Substitutions in an antibody Fv against the bacteriophage SPP1 head-tail adaptor

The target is the head-tail adaptor of bacteriophage SPP1: MGARTNFHFQQGENFFTLYSHWGGDSKIQDLANAIAKAKPRWADEGYAARIIVSQLIGNDWDSETGYGLYADETGGEESYQYTLVNFNDNTVTVGQDTHSFQDFCNYHLGATV

The starting Fv, numbered sequentially along each chain: VH: QVQLVQSGAEVKKPGSSVKVSCKASGGSSSIRSISWVRQAPGQGLEWMGWINSKRGKENYAQKFQGRVIITADESSNTAYMELNSLKSEDTAVYYCAKEYPVLRPDLRITFELYFYIWGQGTMVTVSS VL: DIVLTQTPLSLPVSLGDQASISCRSSQSLLDSDGNTYLHWYLQKPGQSPKLLIYKVSNLFSGVPDRFSGSGSGTDFTLKISRVEAEDLGVYFCSQDDESEPATFGAGTKLELK

The predicted pose of the binder on its target:
Amino acid sequence: MGARTNFHFQQGENFFTLYSHWGGDSKIQDLANAIAKAKPRWADEGYAARIIVSQLIGNDWDSETGYGLYADETGGEESYQYTLVNFNDNTVTVGQDTHSFQDFCNYHLGATV
Amino acid sequence: QVQLVQSGAEVKKPGSSVKVSCKASGGSSSIRSISWVRQAPGQGLEWMGWINSKRGKENYAQKFQGRVIITADESSNTAYMELNSLKSEDTAVYYCAKEYPVLRPDLRITFELYFYIWGQGTMVTVSS
Amino acid sequence: DIVLTQTPLSLPVSLGDQASISCRSSQSLLDSDGNTYLHWYLQKPGQSPKLLIYKVSNLFSGVPDRFSGSGSGTDFTLKISRVEAEDLGVYFCSQDDESEPATFGAGTKLELK
């Protein structure tokens, strides 16, 4: 049992996925916080991706449970909204709606970040 | 950063064929699809066709149907465009260009034809 | 095929000027998904084209914010708020209709007076 969700990421023509076993209920807020934390590196897809993944995993970075990191677009079971972080144009898609990093963070964090 | 590097310039006689290569390198350089676009001297850009290298499926502009063959080799990350029965009006710079891959919520990957990466171009001159 | 007509074909400017380039489509580019697939490229002398703007108004990564795009239906505009030397070259619009081959405008040459 869990709150299973996948965070999809795009770098150029390539995709990877962070599966979260317990992250579903807070998925959107966690993603907004992680993207905001990566702001100094929004122009650097490698570092931005690492910062975002690190923030989503948080204190569980050395835990043997809770997360999986997968090449390509498939990960674990999905029970929440689809999300895609696209570093090519610095956008986040939730379901079918796409927003810039800045707008996504502003809307979900309640302040200019 | 992905780069597309094309083979060198060619001079060809009418009636012959040309095969231009386009190799992806750098970054996360796996090619899923590629288009070919040409530009005659002093003229605009003309889309010739594309291939989805993962599915082995190609589509050509009607003007080039029957004369163009677009192929890809995944192991070398290289695409090819072959244009047969060359005429003087085929004198142009030939570009390979990458379509933008879009991951849909149902996890299908589709392609939008705004070309965000271009090769350096290959001049093909067709003259007697 | 969808024909894209650009005006002007040549646009002489001084550095620091505003510049405005028009692209008109032979039919509406509004897709059934609500997007408009009209894009802009810059080709500098001796170089390959470079994507500037996709889907009317979205600046591609790394493109300066002095560039903007607008329009709908059949009429589209690229604007440069203050022309810099690096902006000189030929600007092409293009369209990506799912039922038609991709096509390009004939280009607008931005050059010094």
């Amino acid at each position: 049992m869990g709150a299973r969700t996948n965070f999809h990421f795009q770098q150029g023509e390539n995709f990877f996925t962070l599966y979260s076993h317990w992250g579903g209920d807070s998925k959107i807020q966690d993603l907004a916080n992680a993207i905001a934390k990566a702001k100094p590196r929004w122009a650097d897809e490698g570092y931005a991706a690492r910062i975002i993944v690190s923030q989503l995993i948080g204190n569980d970075w050395d835990s043997e449970t809770g997360y999986g990191l997968y090449a390509d677009e498939t990960g674990g079971e999905e029970s929440y909204q689809y999300t895609l972080v696209n570093f090519n144009d610095n956008t986040v898609t939730v379901g079918q709606d796409t927003h810039s990093f800045q707008d996504f963070c502003n809307y979900h964090l309640g302040a200019t970040v | 950063q992905v780069q597309l590097v094309q083979s060198g310039a060619e001079v060809k006689k009418p009636g012959s064929s040309v095969k231009v290569s386009c190799k992806a390198s750098g970054g996360s350089s796996s090619i899923r699809s590629i288009s070919w676009v040409r530009q005659a001297p002093g003229q605009g850009l003309e889309w010739m066709g594309w291939i989805n290298s993962k599915r082995g499926k190609e589509n050509y502009a009607q003007k080039f149907q029957g004369r163009v063959i677009i192929t890809a080799d995944e192991s070398s990350n290289t695409a090819y465009m072959e244009l047969n029965s060359l005429k003087s009006e085929d004198t142009a710079v030939y570009y390979c260009a990458k379509e933008y891959p879009v991951l849909r919520p149902d996890l299908r990957i589709t392609f939008e034809l705004y070309f965000y990466i271009w090769g350096q171009g290959t001049m093909v001159t067709v003259s007697s | 095929d969808i024909v894209l007509t650009q005006t002007p074909l040549s646009l002489p400017v001084s550095l620091g000027d505003q510049a405005s380039i028009s692209c008109r489509s032979s039919q509406s580019l509004l897709d059934s998904d609500g997007n408009t697939y009209l894009h802009w490229y810059l080709q500098k002398p001796g170089q390959s084209p470079k994507l500037l703007i996709y889907k009317v108004s979205n600046l591609f990564s790394g493109v300066p914010d002095r560039f903007s795009g607008s329009g709908s239906g059949t009429d589209f505009t690229l604007k440069i708020s203050r022309v810099e030397a690096e902006d000189l070259g030929v600007y092409f619009c293009s369209q990506d209709d799912e039922s038609e081959p991709a096509t390009f405008g004939a280009g607008t040459k931005l050059e010094l007076k």

Nothing here was measured: all structures and outcomes are computed predictions.

1. Relative to the starting design, our first reference, histidine in place of heavy Lys98 with asparagine in place of light Ser61 makes a poorer predicted binder. Heavy Lys98 lies against target Glu13 and forms a salt bridge with it, while light Ser61 only grazes target Asn88. The variant cannot be placed reliably. A shorter, mostly neutral histidine probably gives up the charge pairing, though either substitution could be responsible. The reference stays.

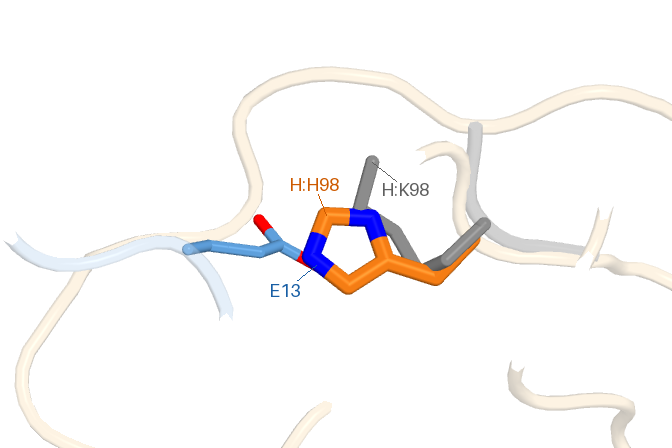
Histidine in place of heavy Lys98 near target Glu13, laid onto the reference pose, with the old side chain gray, the new one orange and the target blue. Dashes in these pictures mark polar contacts in a single prediction; the text goes by what most predictions agree on, which may be fewer bonds.

2. The next variant has arginine in place of heavy Ser30 and glycine in place of heavy Glu99, and its predicted binding is stronger than the reference's. The arginine finds no lasting partner and the glycine merely brushes target Glu13, but the pose shifts. Heavy Lys54 and Arg55 gain salt bridges to target Asp72 and Glu73, respectively, while losses include heavy Tyr100's hydrogen bond to target Asn86. Glycine's flexibility may let CDR-H3 settle differently, but its effect is not isolated. Both substitutions enter the reference.

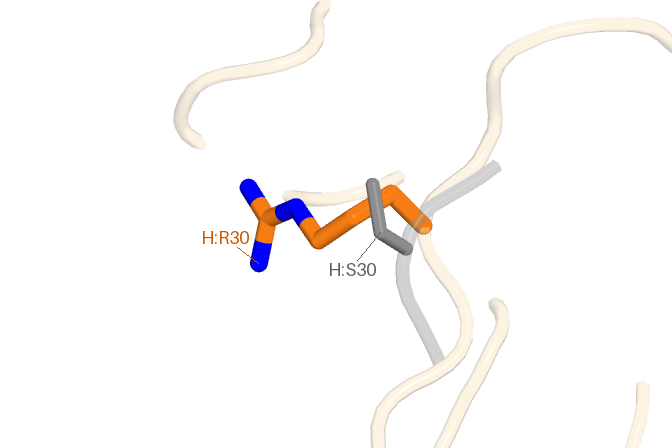
Arginine in place of heavy Ser30, with the earlier binder laid onto the new pose and no target residue close enough to draw.

3. Consider threonine in place of heavy Tyr100, arginine in place of heavy Ile109 and histidine in place of light Lys55: binding is predicted to be far looser. In the reference, heavy Tyr100 rests against target Gly12, Glu13 and Asn88, heavy Ile109 meets target Phe15 and Glu73, and light Lys55 pairs with target Asp89. No dependable pose emerges, plausibly because an aromatic ring, a hydrophobic contact and a salt bridge are disturbed together. None of these substitutions is kept.

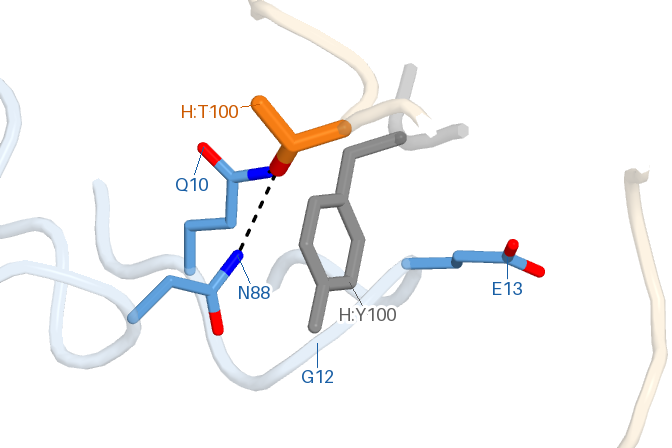
Threonine in place of heavy Tyr100, with target Gln10, Gly12, Glu13 and Asn88.

4. Relative to the reference, phenylalanine in place of heavy Lys54, tyrosine in place of heavy Pro101 and aspartate in place of light Ser32 make a far poorer predicted binder. Heavy Pro101 fits against target Glu13 and Phe15, and its backbone hydrogen-bonds to target Gln10. Light Ser32 hardly reaches target Gln96. The new pose is uncertain, but tyrosine may disrupt a turn shaped by proline, and phenylalanine cannot keep the salt bridge to target Asp72. The reference stands.

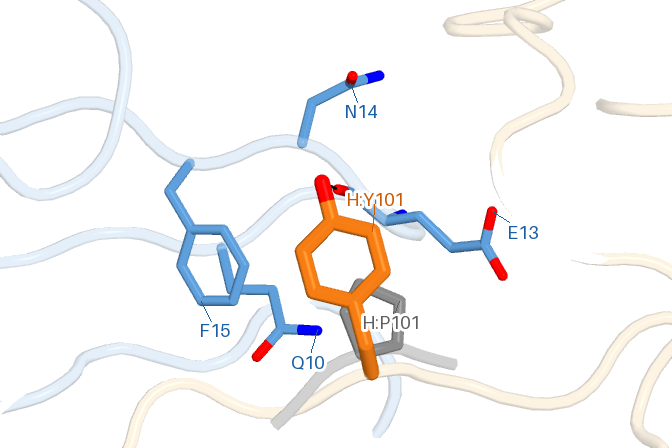
Tyrosine in place of heavy Pro101, with target Gln10, Glu13, Asn14 and Phe15.

5. Here the variant carries tyrosine in place of heavy Leu103 and phenylalanine in place of heavy Pro105, and its modelled binding is far weaker. The leucine nestles among target His8, Phe15 and Glu73 and makes a backbone hydrogen bond to target Tyr82, on which the proline leans. Large rings may not fit this stretch of CDR-H3, although there is no trustworthy pose to confirm it. Both substitutions are dropped.

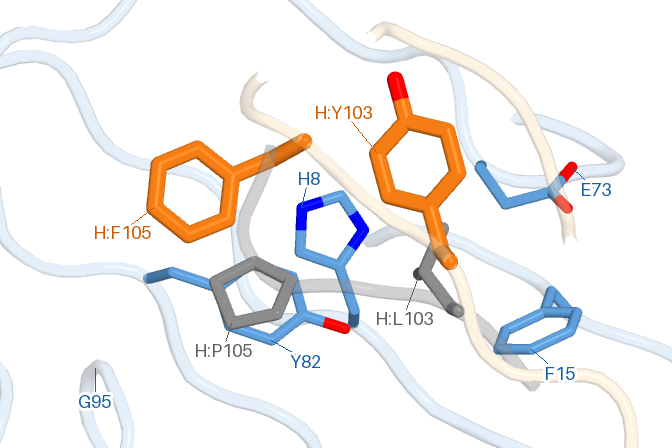
Tyrosine in place of heavy Leu103 and phenylalanine in place of heavy Pro105, with target His8, Phe15, Glu73, Tyr82 and Gly95.

6. Now take methionine in place of heavy Leu103, alone: the prediction is far looser binding. The leucine's contacts with target His8, Phe15, Glu73 and Tyr82 give way to an unresolved pose. Methionine is also hydrophobic and similar in size, but unbranched and more flexible, which suggests that this site depends on leucine's shape. The reference keeps leucine.

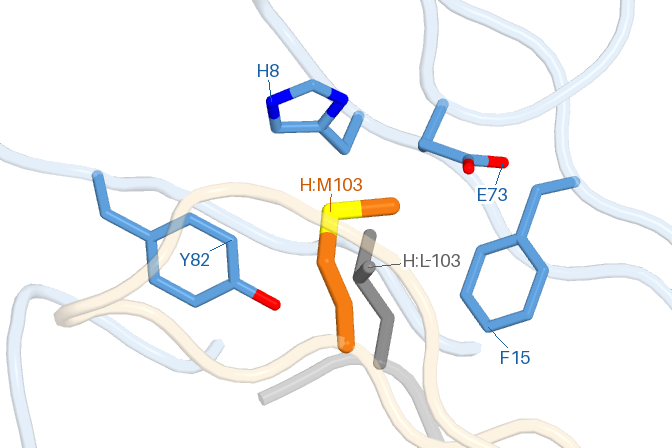
Methionine in place of heavy Leu103, with target His8, Phe15, Glu73 and Tyr82.

7. Relative to the reference, methionine in place of heavy Arg32 makes a better predicted binder. In CDR-H1, the arginine hydrogen-bonds to target Asn14, whereas the methionine lies along target Glu13. Glutamate has a short hydrocarbon stem beneath its charge, and a flexible nonpolar side chain may help by covering it. The substitution is carried forward.

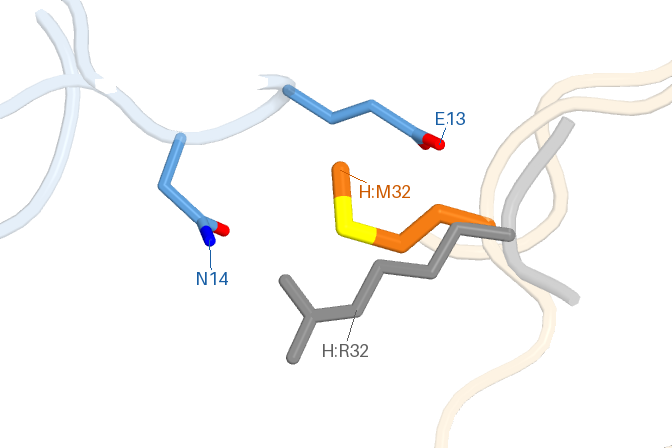
Methionine in place of heavy Arg32, with target Glu13 and Asn14.

8. This variant combines isoleucine in place of heavy Tyr116 with tyrosine in place of light Asp33, and its computed binding is on par with the reference's. Heavy Tyr116 skims target Glu13 and the backbone of light Asp33 hydrogen-bonds to target Thr98, while neither replacement holds a contact. Elsewhere, light Lys55 loses its salt bridge to target Asp89, but heavy Ser28 and Ser33 gain hydrogen bonds to target Glu45 and Glu13. Gains and losses appear to cancel, and the reference is unchanged.

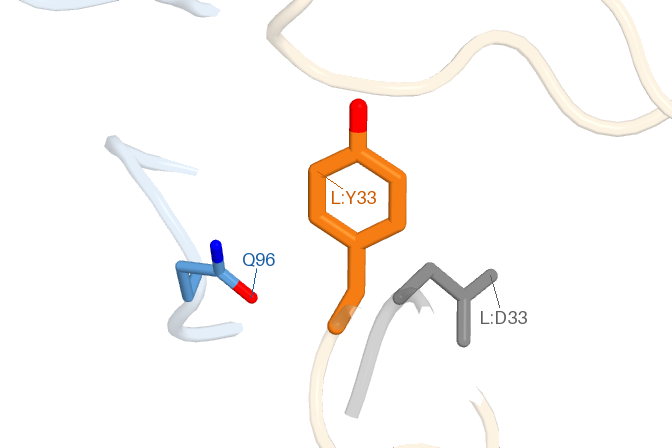
Tyrosine in place of light Asp33 near target Gln96, with the earlier binder laid onto the new pose.

9. Consider serine in place of light Asn35 and aspartate in place of light Tyr54: binding is expected to be far looser. Light Asn35 touches target Thr98, and light Tyr54, a framework residue, sits against target Asp89. An aspartate there could repel that target acid, but the pose is unreliable and the serine may also contribute. Neither is retained.

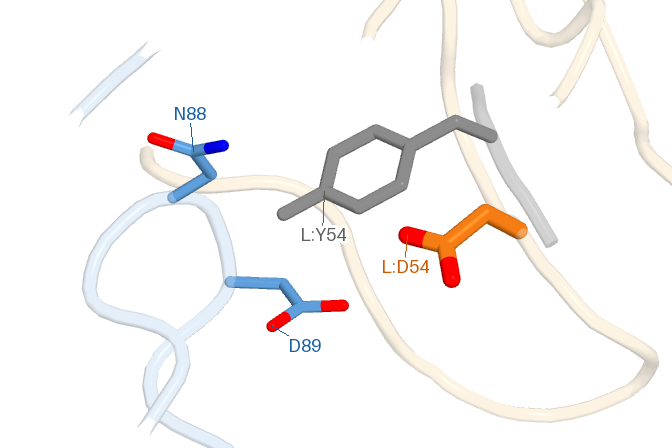
Aspartate in place of light Tyr54, with target Asn88 and Asp89.

10. Relative to the reference, methionine in place of heavy Arg55 and valine in place of both heavy Tyr100 and heavy Leu103 make a far poorer predicted binder. The arginine pairs with target Glu73, the tyrosine covers target Gly12, Glu13 and Asn88, and the leucine contacts target His8, Phe15, Glu73 and Leu84. Valine may be too short for either site, though without a credible pose the three effects remain unclear. The variant is set aside.

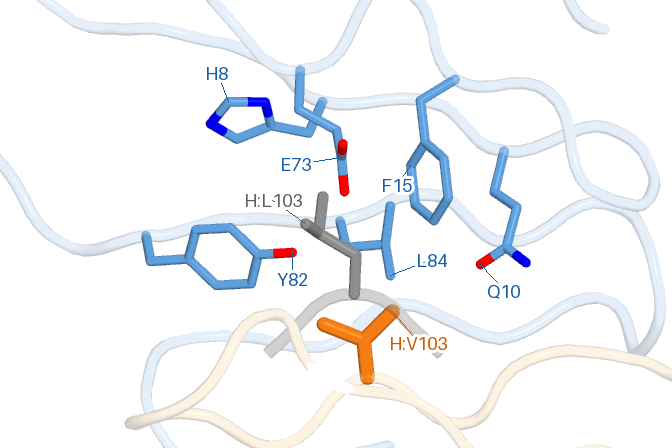
Valine in place of heavy Leu103, with target His8, Gln10, Phe15, Glu73, Tyr82 and Leu84.

11. The variant assessed here has tyrosine in place of heavy Arg55, methionine in place of light Ser32 and tryptophan in place of light Asn35, and its predicted binding is weaker. The tryptophan meets target Thr93 and Gln96 instead of Thr98, the methionine has no stable partner, and the tyrosine only grazes target Glu13. The salt bridges from heavy Arg55 to target Glu73 and from light Lys55 to target Asp89 disappear, perhaps outweighing the new packing. The reference holds.

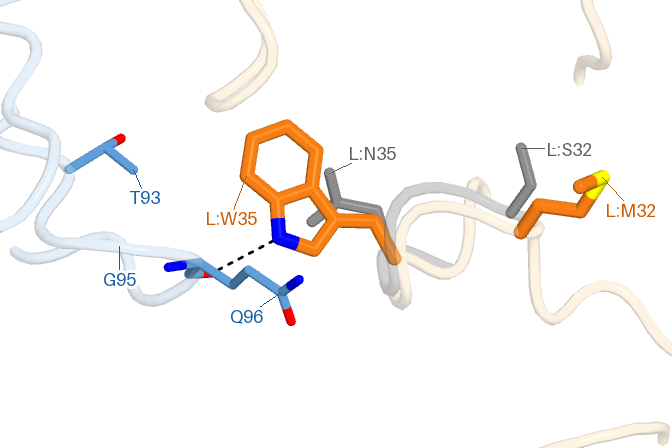
Tryptophan in place of light Asn35 and methionine in place of light Ser32 near target Thr93, Gly95 and Gln96, with the earlier binder laid onto the new pose.

12. Now take arginine in place of heavy Tyr114 and tyrosine in place of light Phe60: binding is predicted to be tighter. Heavy Tyr114 has only a faint contact with target Asn88, and neither new residue engages the target steadily, so the effect seems indirect. Heavy Ser28 gains a hydrogen bond to target Asn14, heavy Ser29 gains one to target Glu13, and heavy Lys98 again lies against that glutamate. Heavy Lys54 and Arg55 lose their salt bridges. This variant becomes the reference.

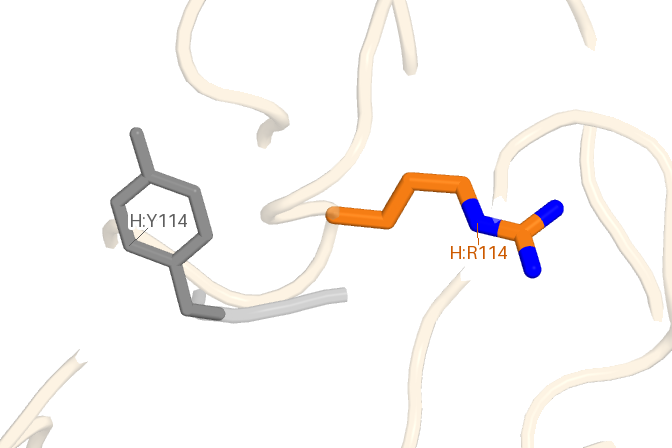
Arginine in place of heavy Tyr114, with the earlier binder laid onto the new pose and no target residue close enough to draw.

13. Relative to the reference, tyrosine in place of heavy Arg55, threonine in place of heavy Glu58 and glycine in place of light Pro101 make a better predicted binder. None of these positions holds a target contact before or after, so direct contacts do not explain the gain. Elsewhere, target Glu13 gains packing from heavy Ser29 and a hydrogen bond from heavy Tyr116. Unlike in variant 11, heavy Arg55 has no salt bridge to lose, which may be why tyrosine is tolerated. All three are kept.

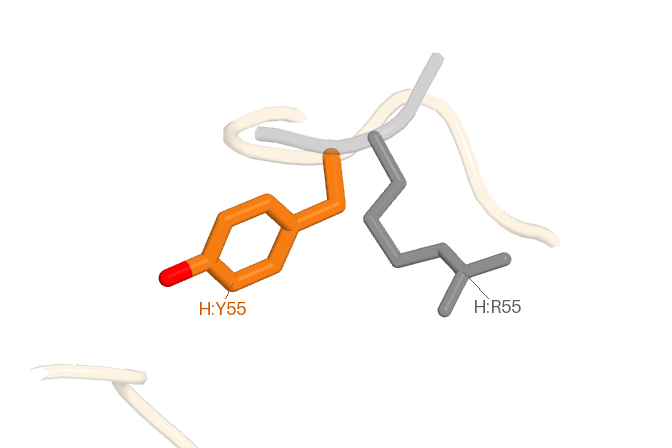
Tyrosine in place of heavy Arg55, with no target residue close enough to draw.

14. This variant has only valine in place of heavy Tyr100, and its modelled binding is far weaker. The tyrosine now hydrogen-bonds to target Gln10, Asn86 and Asn88, whereas valine makes no lasting contact. The pose shifts, separating heavy Ser29 from target Glu13 and heavy Leu107 from target His8. Tyrosine's reach and hydroxyl appear to anchor the loop among these amides, consistent with variants 3 and 10. The tyrosine stays.

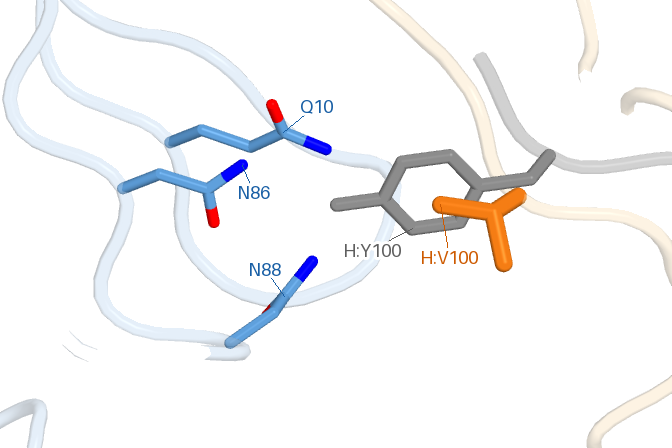
Valine in place of heavy Tyr100, with target Gln10, Asn86 and Asn88.

15. Consider tyrosine in place of heavy Ser28 and leucine in place of light Tyr54: binding is computed to be far looser. The new tyrosine presses against target Asn14, which the serine only brushes, but heavy Ser29 loses its packing with target Glu13. The leucine gives up a marginal contact with target Asp89. These modest changes do not readily explain so large a drop. Neither substitution is adopted.

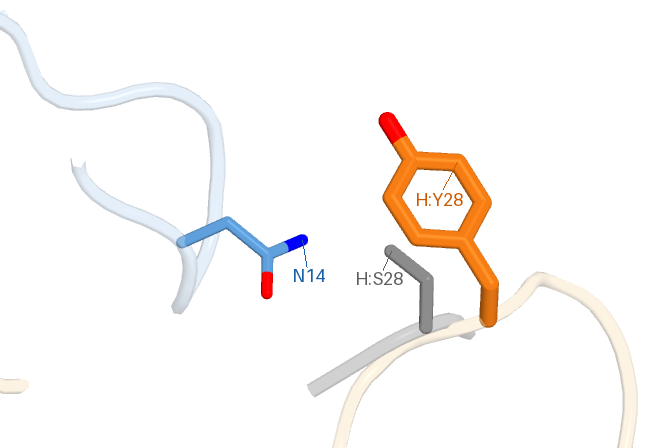
Tyrosine in place of heavy Ser28, with target Asn14.

The best design overall is variant 13: VH: QVQLVQSGAEVKKPGSSVKVSCKASGGSSRIMSISWVRQAPGQGLEWMGWINSKYGKTNYAQKFQGRVIITADESSNTAYMELNSLKSEDTAVYYCAKGYPVLRPDLRITFELRFYIWGQGTMVTVSS VL: DIVLTQTPLSLPVSLGDQASISCRSSQSLLDSDGNTYLHWYLQKPGQSPKLLIYKVSNLYSGVPDRFSGSGSGTDFTLKISRVEAEDLGVYFCSQDDESEGATFGAGTKLELK

It carries heavy Arg30, Met32, Tyr55, Thr58, Gly99 and Arg114, with light Tyr60 and Gly101. It is predicted to bind far better than the starting design, with moderate confidence in the modelled interface.

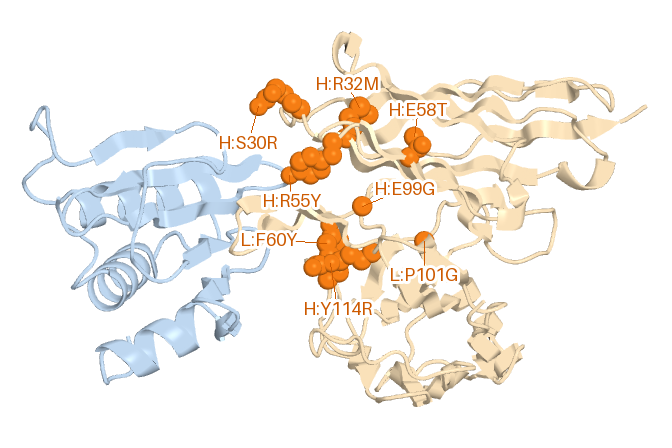
The whole final complex, with the target pale blue, the binder pale orange and the side chains that differ from the start as orange spheres.

Against this target, the predictions favor an interface carried by CDR-H3. The clearest preferences, each tested alone, are for a long, hydrogen-bonding tyrosine at heavy 100, facing target Gln10, Asn86 and Asn88, and a branched leucine at heavy 103, among target His8, Phe15, Glu73 and Tyr82. Compact nonpolar residues complete that patch: heavy Pro101, Pro105, Leu107 and Ile109. The target's acids are met by positive or polar partners, with heavy Lys98, Ser29 and Tyr116 around target Glu13 and heavy Lys54 paired with target Glu73.

The predictions argue against shortening heavy Tyr100 or reshaping heavy Leu103, even conservatively. On the less certain evidence of combined substitutions, they also disfavor aromatic rings in place of the CDR-H3 prolines, removing the charge of heavy Lys98, and replacing light Tyr54 beside target Asp89. They favor preserving the central contacts and varying positions at or beyond the edge of the interface, where the retained substitutions lie.